The target is a type II toxin-antitoxin system Phd/YefM family antitoxin from Cyanophyceae.

Target sequence: MLSRDISYSEAEANLDQLLNQVYDESNIIVIKRENNKNIALISESELSSFLECVYLLRSPENAKRLFQSLE

Starting minibinder sequence: SKKDAIIDRMVKAQNKFLDILEEGPQNASAETLIDMLYEAQSLIEEAEGYPAIQKLLKMLEKILLAILIANADKFRANGIPVNVEEFKNQ

This is the structural model for those sequences.
Amino acid sequence: MLSRDISYSEAEANLDQLLNQVYDESNIIVIKRENNKNIALISESELSSFLECVYLLRSPENAKRLFQSLE
Amino acid sequence: SKKDAIIDRMVKAQNKFLDILEEGPQNASAETLIDMLYEAQSLIEEAEGYPAIQKLLKMLEKILLAILIANADKFRANGIPVNVEEFKNQ
Repeated sequence: MLSRDISYSEAEANLDQLLNQVYDESNIIVIKRENNKNIALISESELSSFLECVYLLRSPENAKRLFQSLE
Repeated sequence: SKKDAIIDRMVKAQNKFLDILEEGPQNASAETLIDMLYEAQSLIEEAEGYPAIQKLLKMLEKILLAILIANADKFRANGIPVNVEEFKNQ
């Protein structure tokens, strides 16, 4: 739903809760780390769906065909 | 049609996002990310009645916001004010 950040130490302390939140709420959560080496957590299923849609939707013609079939 | 016009804008936004991925999300300018977030939010409103299109646009918005959040400290250190909270309160 809404993207947000969390510190590394807080993520480490609450890992199970964080993972469940990412999966259950379909959130993207950014773990803030030293030297701006940040990590974004996204569920595998949500990432796969998005990447598939991005590749299929590179063409307006394919996009119009796809969304006609989905709606 | 209205649906086709919304799809054309969505495809344009996604192709611009692919450019960000190719360049590296850490290299995207704050201006580009913020402009894309505003466009995504506008398209989500315009796509009322097209739930599959809205779902994809909301996912794009979520990813763009995550990239902005990941780069926010860098932008602020370079003197670029970034108000992430503006995009969270939709």

All structures and binding outcomes described here were computed, and none came from measurement.

Round 1 introduced p.Asp4Glu, p.Val11Trp and p.Asp73Trp into the binder, and predicted affinity decreased relative to the starting design. Binder Asp4 had rested against target Lys64 and binder Val11 against target Pro60, while binder Asp73 had formed a salt bridge with target Lys32. The mutant could not be placed reliably on the target. Tryptophan's bulk or the loss of a charge pair may have hurt, but no single mutation could be blamed. The starting design remained the current lead.

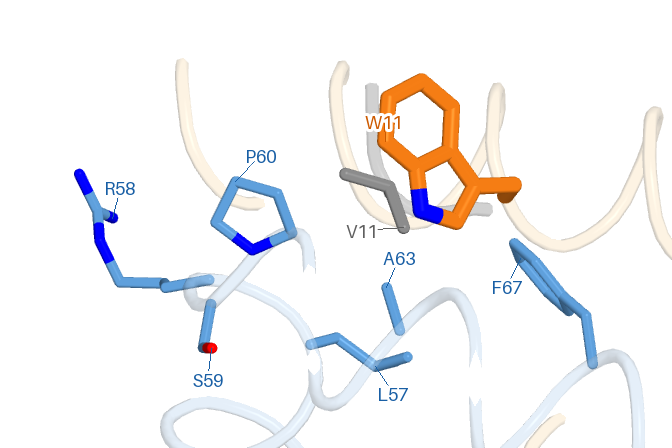
The p.Val11Trp site near target Leu57, Pro60 and Ala63, with the old side chain in gray, the new one in orange and target residues in blue. These views use one predicted model apiece and draw its polar contacts as dashes; some don't hold up in repeat predictions, and the text doesn't count them.

Round 2 tested p.Ala66Glu, which was very harmful for predicted binding. Binder Ala66, in helix 3, had sat against target Ile28, and the mutant gave no dependable complex. A long, charged side chain probably fitted poorly where a methyl group had met a hydrophobic surface. The mutation was dropped.

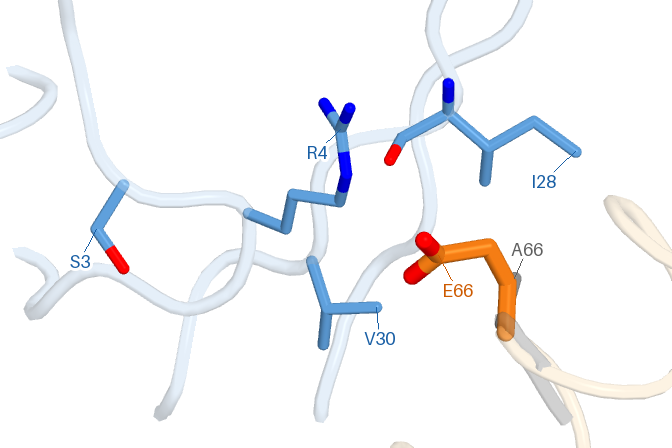
The p.Ala66Glu site with target Arg4, Ile28 and Val30.

In round 3, p.Ala77Glu likely left complex formation unaffected in the model. Binder Ala77, further along helix 3, had made no stable contact, and the glutamate only grazed target Asn36. This peripheral position apparently tolerated a charge without profiting from it, and the current lead was unchanged.

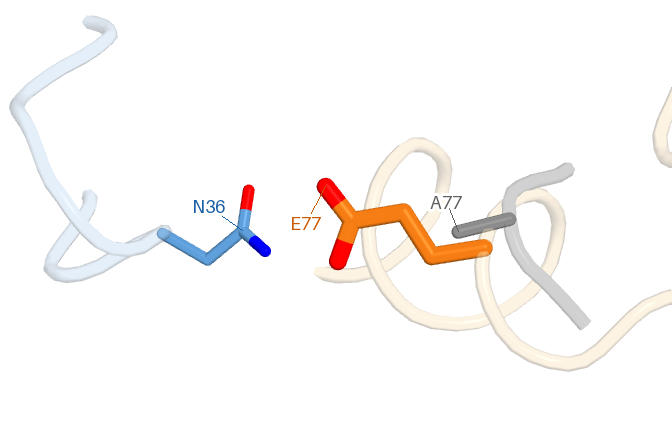
The p.Ala77Glu site beside target Asn36.

Following p.Gln14Leu in round 4, predicted affinity increased greatly over the current lead. Binder Gln14, in helix 1, had touched target Val54, whereas leucine reached target Leu57 as well. Replacing a polar amide with a hydrocarbon plausibly suited this nonpolar face of the target helix. Elsewhere, binder Lys88 gained a salt bridge to target Asp5, binder Lys62 lost one to target Glu46, and binder Leu56 lost contact with target Cys53 and Phe67. This design became the current lead.

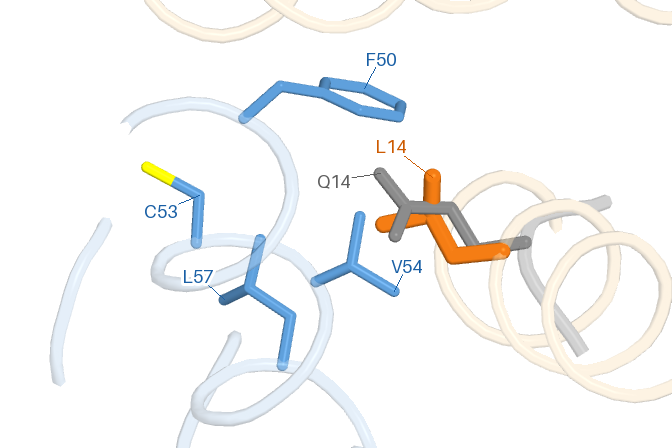
The p.Gln14Leu site among target Phe50, Cys53, Val54 and Leu57.

Round 5 paired p.Val11Trp with p.Lys62His, a combination that was very harmful for modelled binding. Binder Val11 had contacted target Pro60, and binder Lys62 had lain against target Ile28 while hydrogen bonding to the backbone of target Ser26. No trustworthy pose emerged, so crowding by tryptophan and the shorter reach of histidine were only possible explanations. Neither mutation was kept.

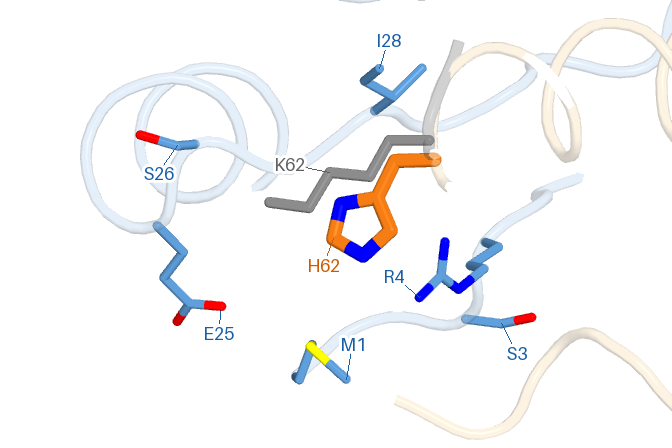
The p.Lys62His site with target Ser26 and Ile28.

In round 6, p.Leu14Ile, p.Lys74Glu and p.Phe87Met were together predicted to disfavor complex formation strongly. Binder Ile14 retained the contact with target Val54 but missed target Leu57, and binder Lys88 lost its salt bridge to target Asp5. Binder position 74 still only brushed target Asn36, and binder position 87 still had no consistent partner. Isoleucine branches closer to the backbone than leucine, so shape may have mattered at position 14, although that mutation was not isolated. The current lead stood.

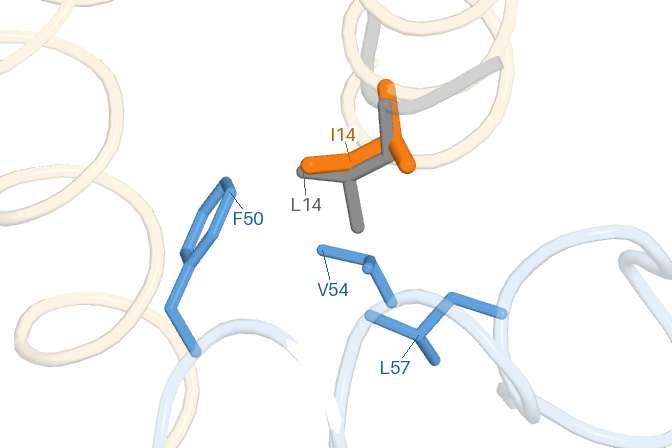
The p.Leu14Ile site facing target Phe50, Val54 and Leu57.

With p.Leu65Ile in round 7, computed affinity decreased against the current lead. Binder Leu65, in helix 3, had lacked a persistent contact in that design. Isoleucine met target Arg4, and binder Lys88 gained packing against target Asp5. These added contacts did not explain the decline, and leucine was retained.

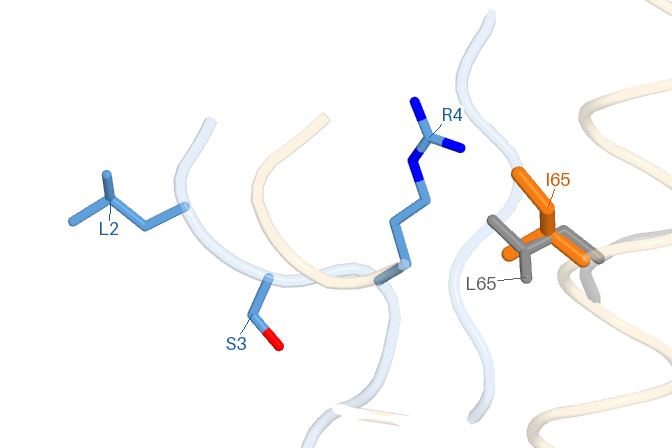
The p.Leu65Ile site near target Leu2, Ser3 and Arg4.

Round 8 combined p.Met10Val and p.Leu56Glu, which was harmful for predicted binding. Shortening binder Met10 removed its contact with target Phe67. Binder position 56 exchanged target Phe50 for target Cys53, and the salt bridge from binder Asp8 to target Lys64 disappeared. Lost packing and a carboxylate in nonpolar surroundings could both have contributed. The pair was discarded.

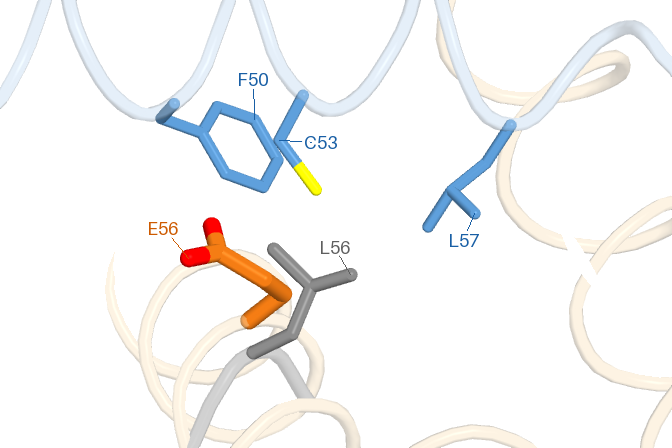
The p.Leu56Glu site with target Phe50, Cys53 and Leu57.

In round 9, p.Ala52Val with p.Asn71Leu likely favored complex formation, according to the prediction. Binder position 52 touched target Phe67 both before and after, while binder position 71 had no lasting target contact in either form. Valine may have covered the aromatic ring more fully, or leucine may have stabilized helix 3, but the contacts did not settle the matter. Both mutations joined p.Gln14Leu in the current lead.

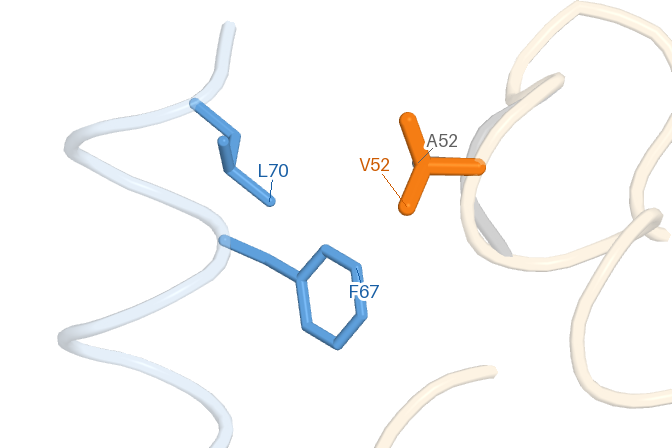
The p.Ala52Val site beside target Phe67 and Leu70.

After p.Gln90Leu in round 10, predicted affinity was maintained at about the level of the current lead. The binder's terminal Gln90 had leaned on target Leu2, whereas leucine found no regular partner. That contact seemed to contribute little, and the mutation was not carried forward.

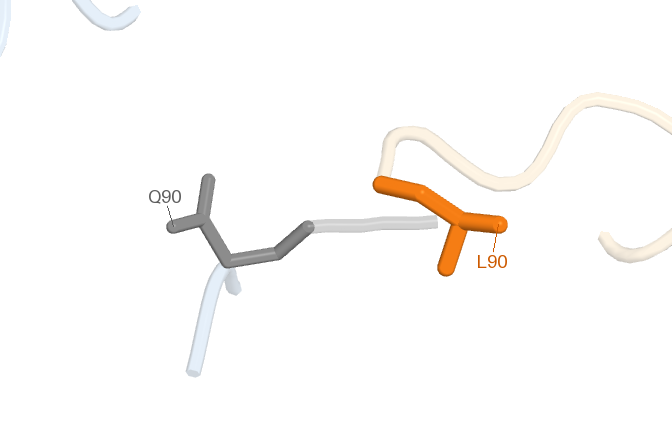
The p.Gln90Leu site, with the old binder overlaid on the new pose and no target residue near enough to draw.

Round 11 brought p.Ile63Val and p.Leu65Pro, which together were very harmful for computed binding. Binder Ile63 had nestled among target Ile28, Ile42 and Phe50, and in the current lead binder Leu65 touched target Arg4. The mutant had no reliable bound arrangement. Proline lacks the backbone NH needed for helical hydrogen bonding and may have distorted helix 3, while valine may have underfilled a hydrophobic site. Both were rejected.

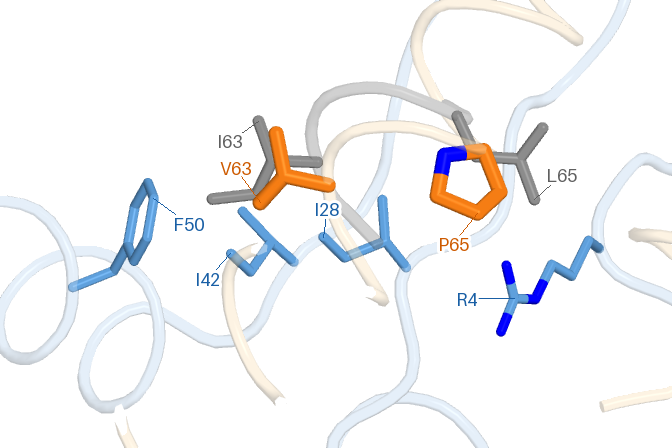
The p.Ile63Val and p.Leu65Pro sites with target Arg4, Ile28, Ile42 and Phe50.

In round 12, p.Lys88His was predicted to leave complex formation essentially unaffected. Binder Lys88, in helix 4, had formed a salt bridge with target Asp5, and histidine instead rested on target Arg4. Either the new contact compensated or the bridge was worth little, as is common for exposed charge pairs. Lysine stayed in the current lead.

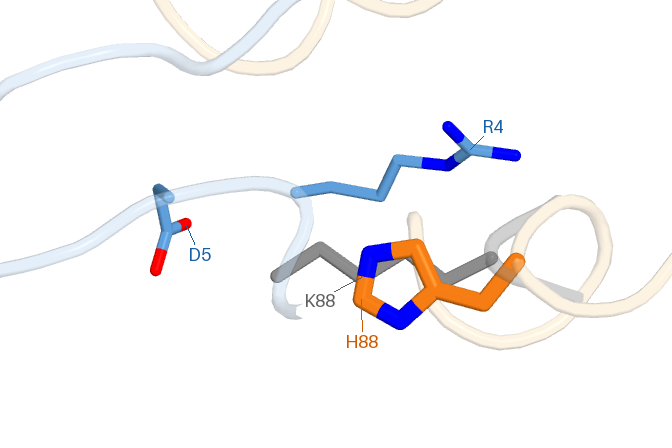
The p.Lys88His site near target Arg4 and Asp5.

Following p.Ile69Leu, p.Asp73Ser and p.Lys74Arg in round 13, modelled affinity decreased relative to the current lead. Binder Ile69 had contacted target Arg4, Asp5 and Val30, whereas leucine touched target Ser3 and Arg4 and made a backbone hydrogen bond to target Lys32. Binder position 73 traded its salt bridge with target Lys32 for a hydrogen bond to target Asn36, which binder position 74 still only skimmed. The altered packing or the missing charge pair may have been responsible, and none of the mutations was kept.

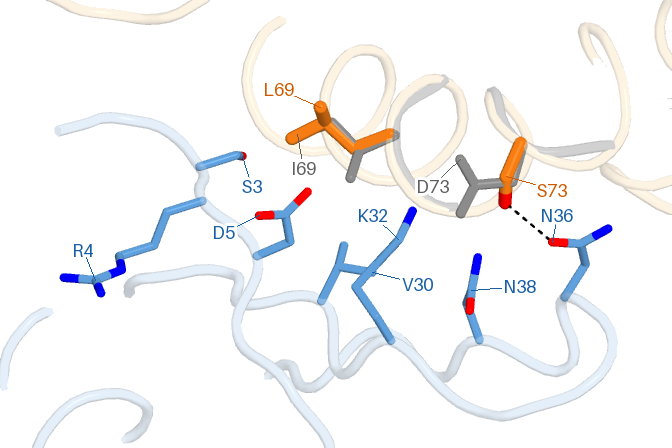
The p.Ile69Leu and p.Asp73Ser sites with target Arg4, Val30, Lys32 and Asn36.

Round 14 joined p.Lys62His to p.Ile63Leu, and for predicted binding this was very harmful. Binder His62 lacked lysine's hydrogen bond to the backbone of target Ser26 and scarcely reached target Arg4 and Ile28. Binder Leu63 kept target Ile28 and Phe50 but lost target Ile42. New contacts from binder Met59 to target Ile42 and from binder Ala70 to target Val30 apparently could not compensate. Histidine at position 62 had again accompanied a large decline, though again with another mutation present. The current lead was retained.

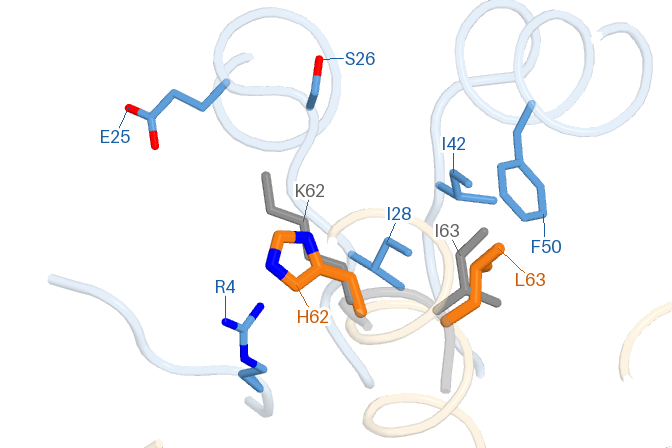
The p.Lys62His and p.Ile63Leu sites with target Ser26, Ile28, Ile42 and Phe50.

In round 15, p.Met10Phe, p.Met59Asp and p.Asn89Glu were computed to disfavor complex formation strongly. Binder Met59 had lain against target Glu46 and Phe50. Aspartate kept the aromatic contact but placed a negative charge near target Glu46, making repulsion a plausible cause. Binder Phe10 touched target Leu57 in addition to Phe67, and binder position 89 remained marginal. Binder Leu56 and Asp73 also gained contacts with target Phe67 and Asn36, respectively, but the set was discarded.

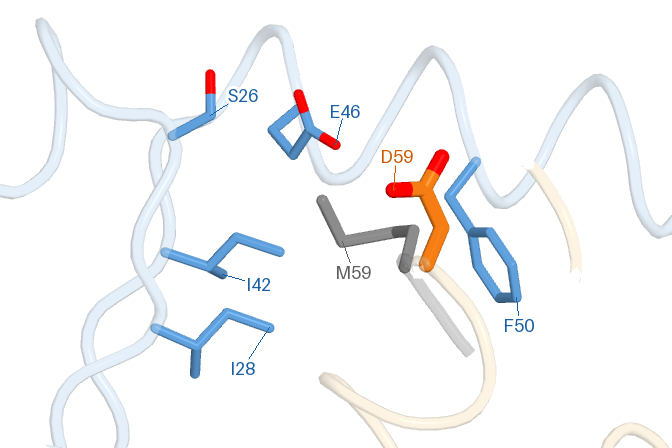
The p.Met59Asp site near target Ile42, Glu46 and Phe50.

With p.Ala47Ser, p.Leu56Ile and p.Met59Arg in round 16, predicted affinity increased over the current lead. Binder Arg59 kept the contact with target Phe50 while forming a salt bridge to target Glu46 and a hydrogen bond to target Ser49. Binder position 56 shifted from target Phe50 to target Cys53, Leu57 and Phe67, and binder position 47, in helix 2, stayed out of steady contact. Binder Ala70 and Asp73 also picked up target Val30 and Asn36, respectively. The contrast with round 15 suggested that a positive charge suited position 59, although neither round isolated it. All three mutations entered the current lead.

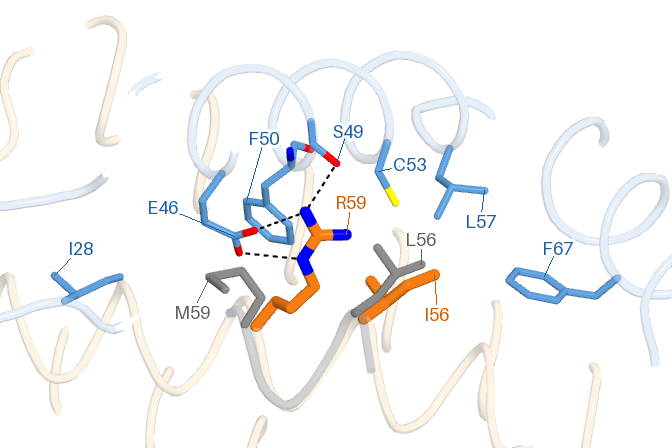
The p.Met59Arg and p.Leu56Ile sites with target Glu46, Ser49, Phe50, Cys53, Leu57 and Phe67.

In round 17, p.Ile69Tyr likely disfavored complex formation in the model. Binder Ile69 had contacted target Arg4, Asp5 and Val30 and made a backbone hydrogen bond to target Lys32. Tyrosine kept only target Arg4, suggesting that its large ring fitted poorly. Polar contacts appeared from binder Ile53, Lys62 and Asp73 to target Glu71, Glu46 and Asn38, respectively, but did not offset the loss. The mutation was dropped.

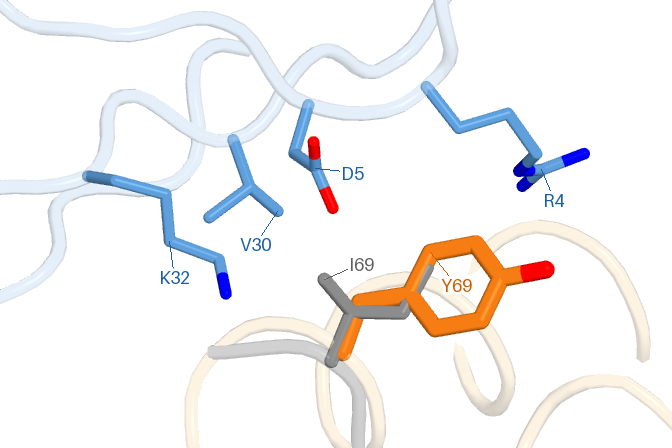
The p.Ile69Tyr site among target Arg4, Asp5, Val30 and Lys32.

The best design overall came from round 16 and carried p.Gln14Leu, p.Ala47Ser, p.Ala52Val, p.Leu56Ile, p.Met59Arg and p.Asn71Leu. Its interface was modelled with confidence, and its predicted binding was far better than that of the starting design.

Final sequence: SKKDAIIDRMVKALNKFLDILEEGPQNASAETLIDMLYEAQSLIEESEGYPVIQKILKRLEKILLAILIALADKFRANGIPVNVEEFKNQ

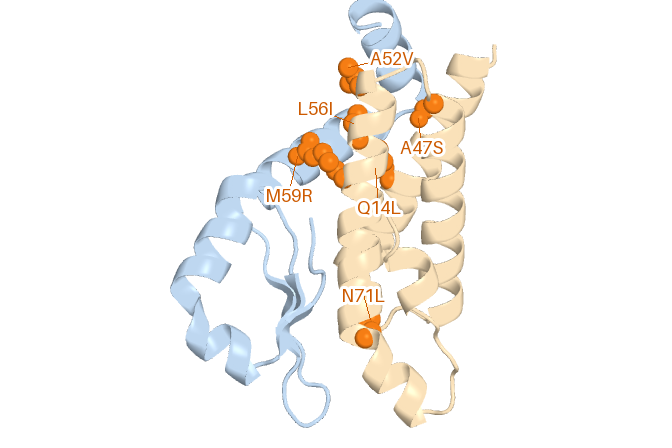
The whole final complex, with the target in pale blue, the binder in pale orange and side chains that differ from the start as orange spheres.

Overall, the predictions favored a binder whose helices 1 and 3 covered the target's hydrophobic Phe50, Val54, Leu57 and Phe67. The clearest preference was for leucine at binder position 14, with further nonpolar packing from binder Met10, Val52 and Ile56. Against target Ile28 and Val30, the favored binder residues were a small Ala66, a branched Ile69 and, on less direct evidence, Ile63. The preferred polar contacts, inferred from combined mutations, joined binder Arg59 to target Glu46, binder Lys62 to the backbone of target Ser26, and binder Asp73 to target Lys32.

On the binder, the predictions argued directly against glutamate at 66, tyrosine at 69 and isoleucine at 65. Combined mutations also cautioned against acidic residues at 56 and 59, tryptophan at 11, histidine at 62 and proline within helix 3. The mutations tried at binder positions 77, 88 and 90 made little difference, and matching shape and charge at the central contacts appeared to matter more than simply adding contacts.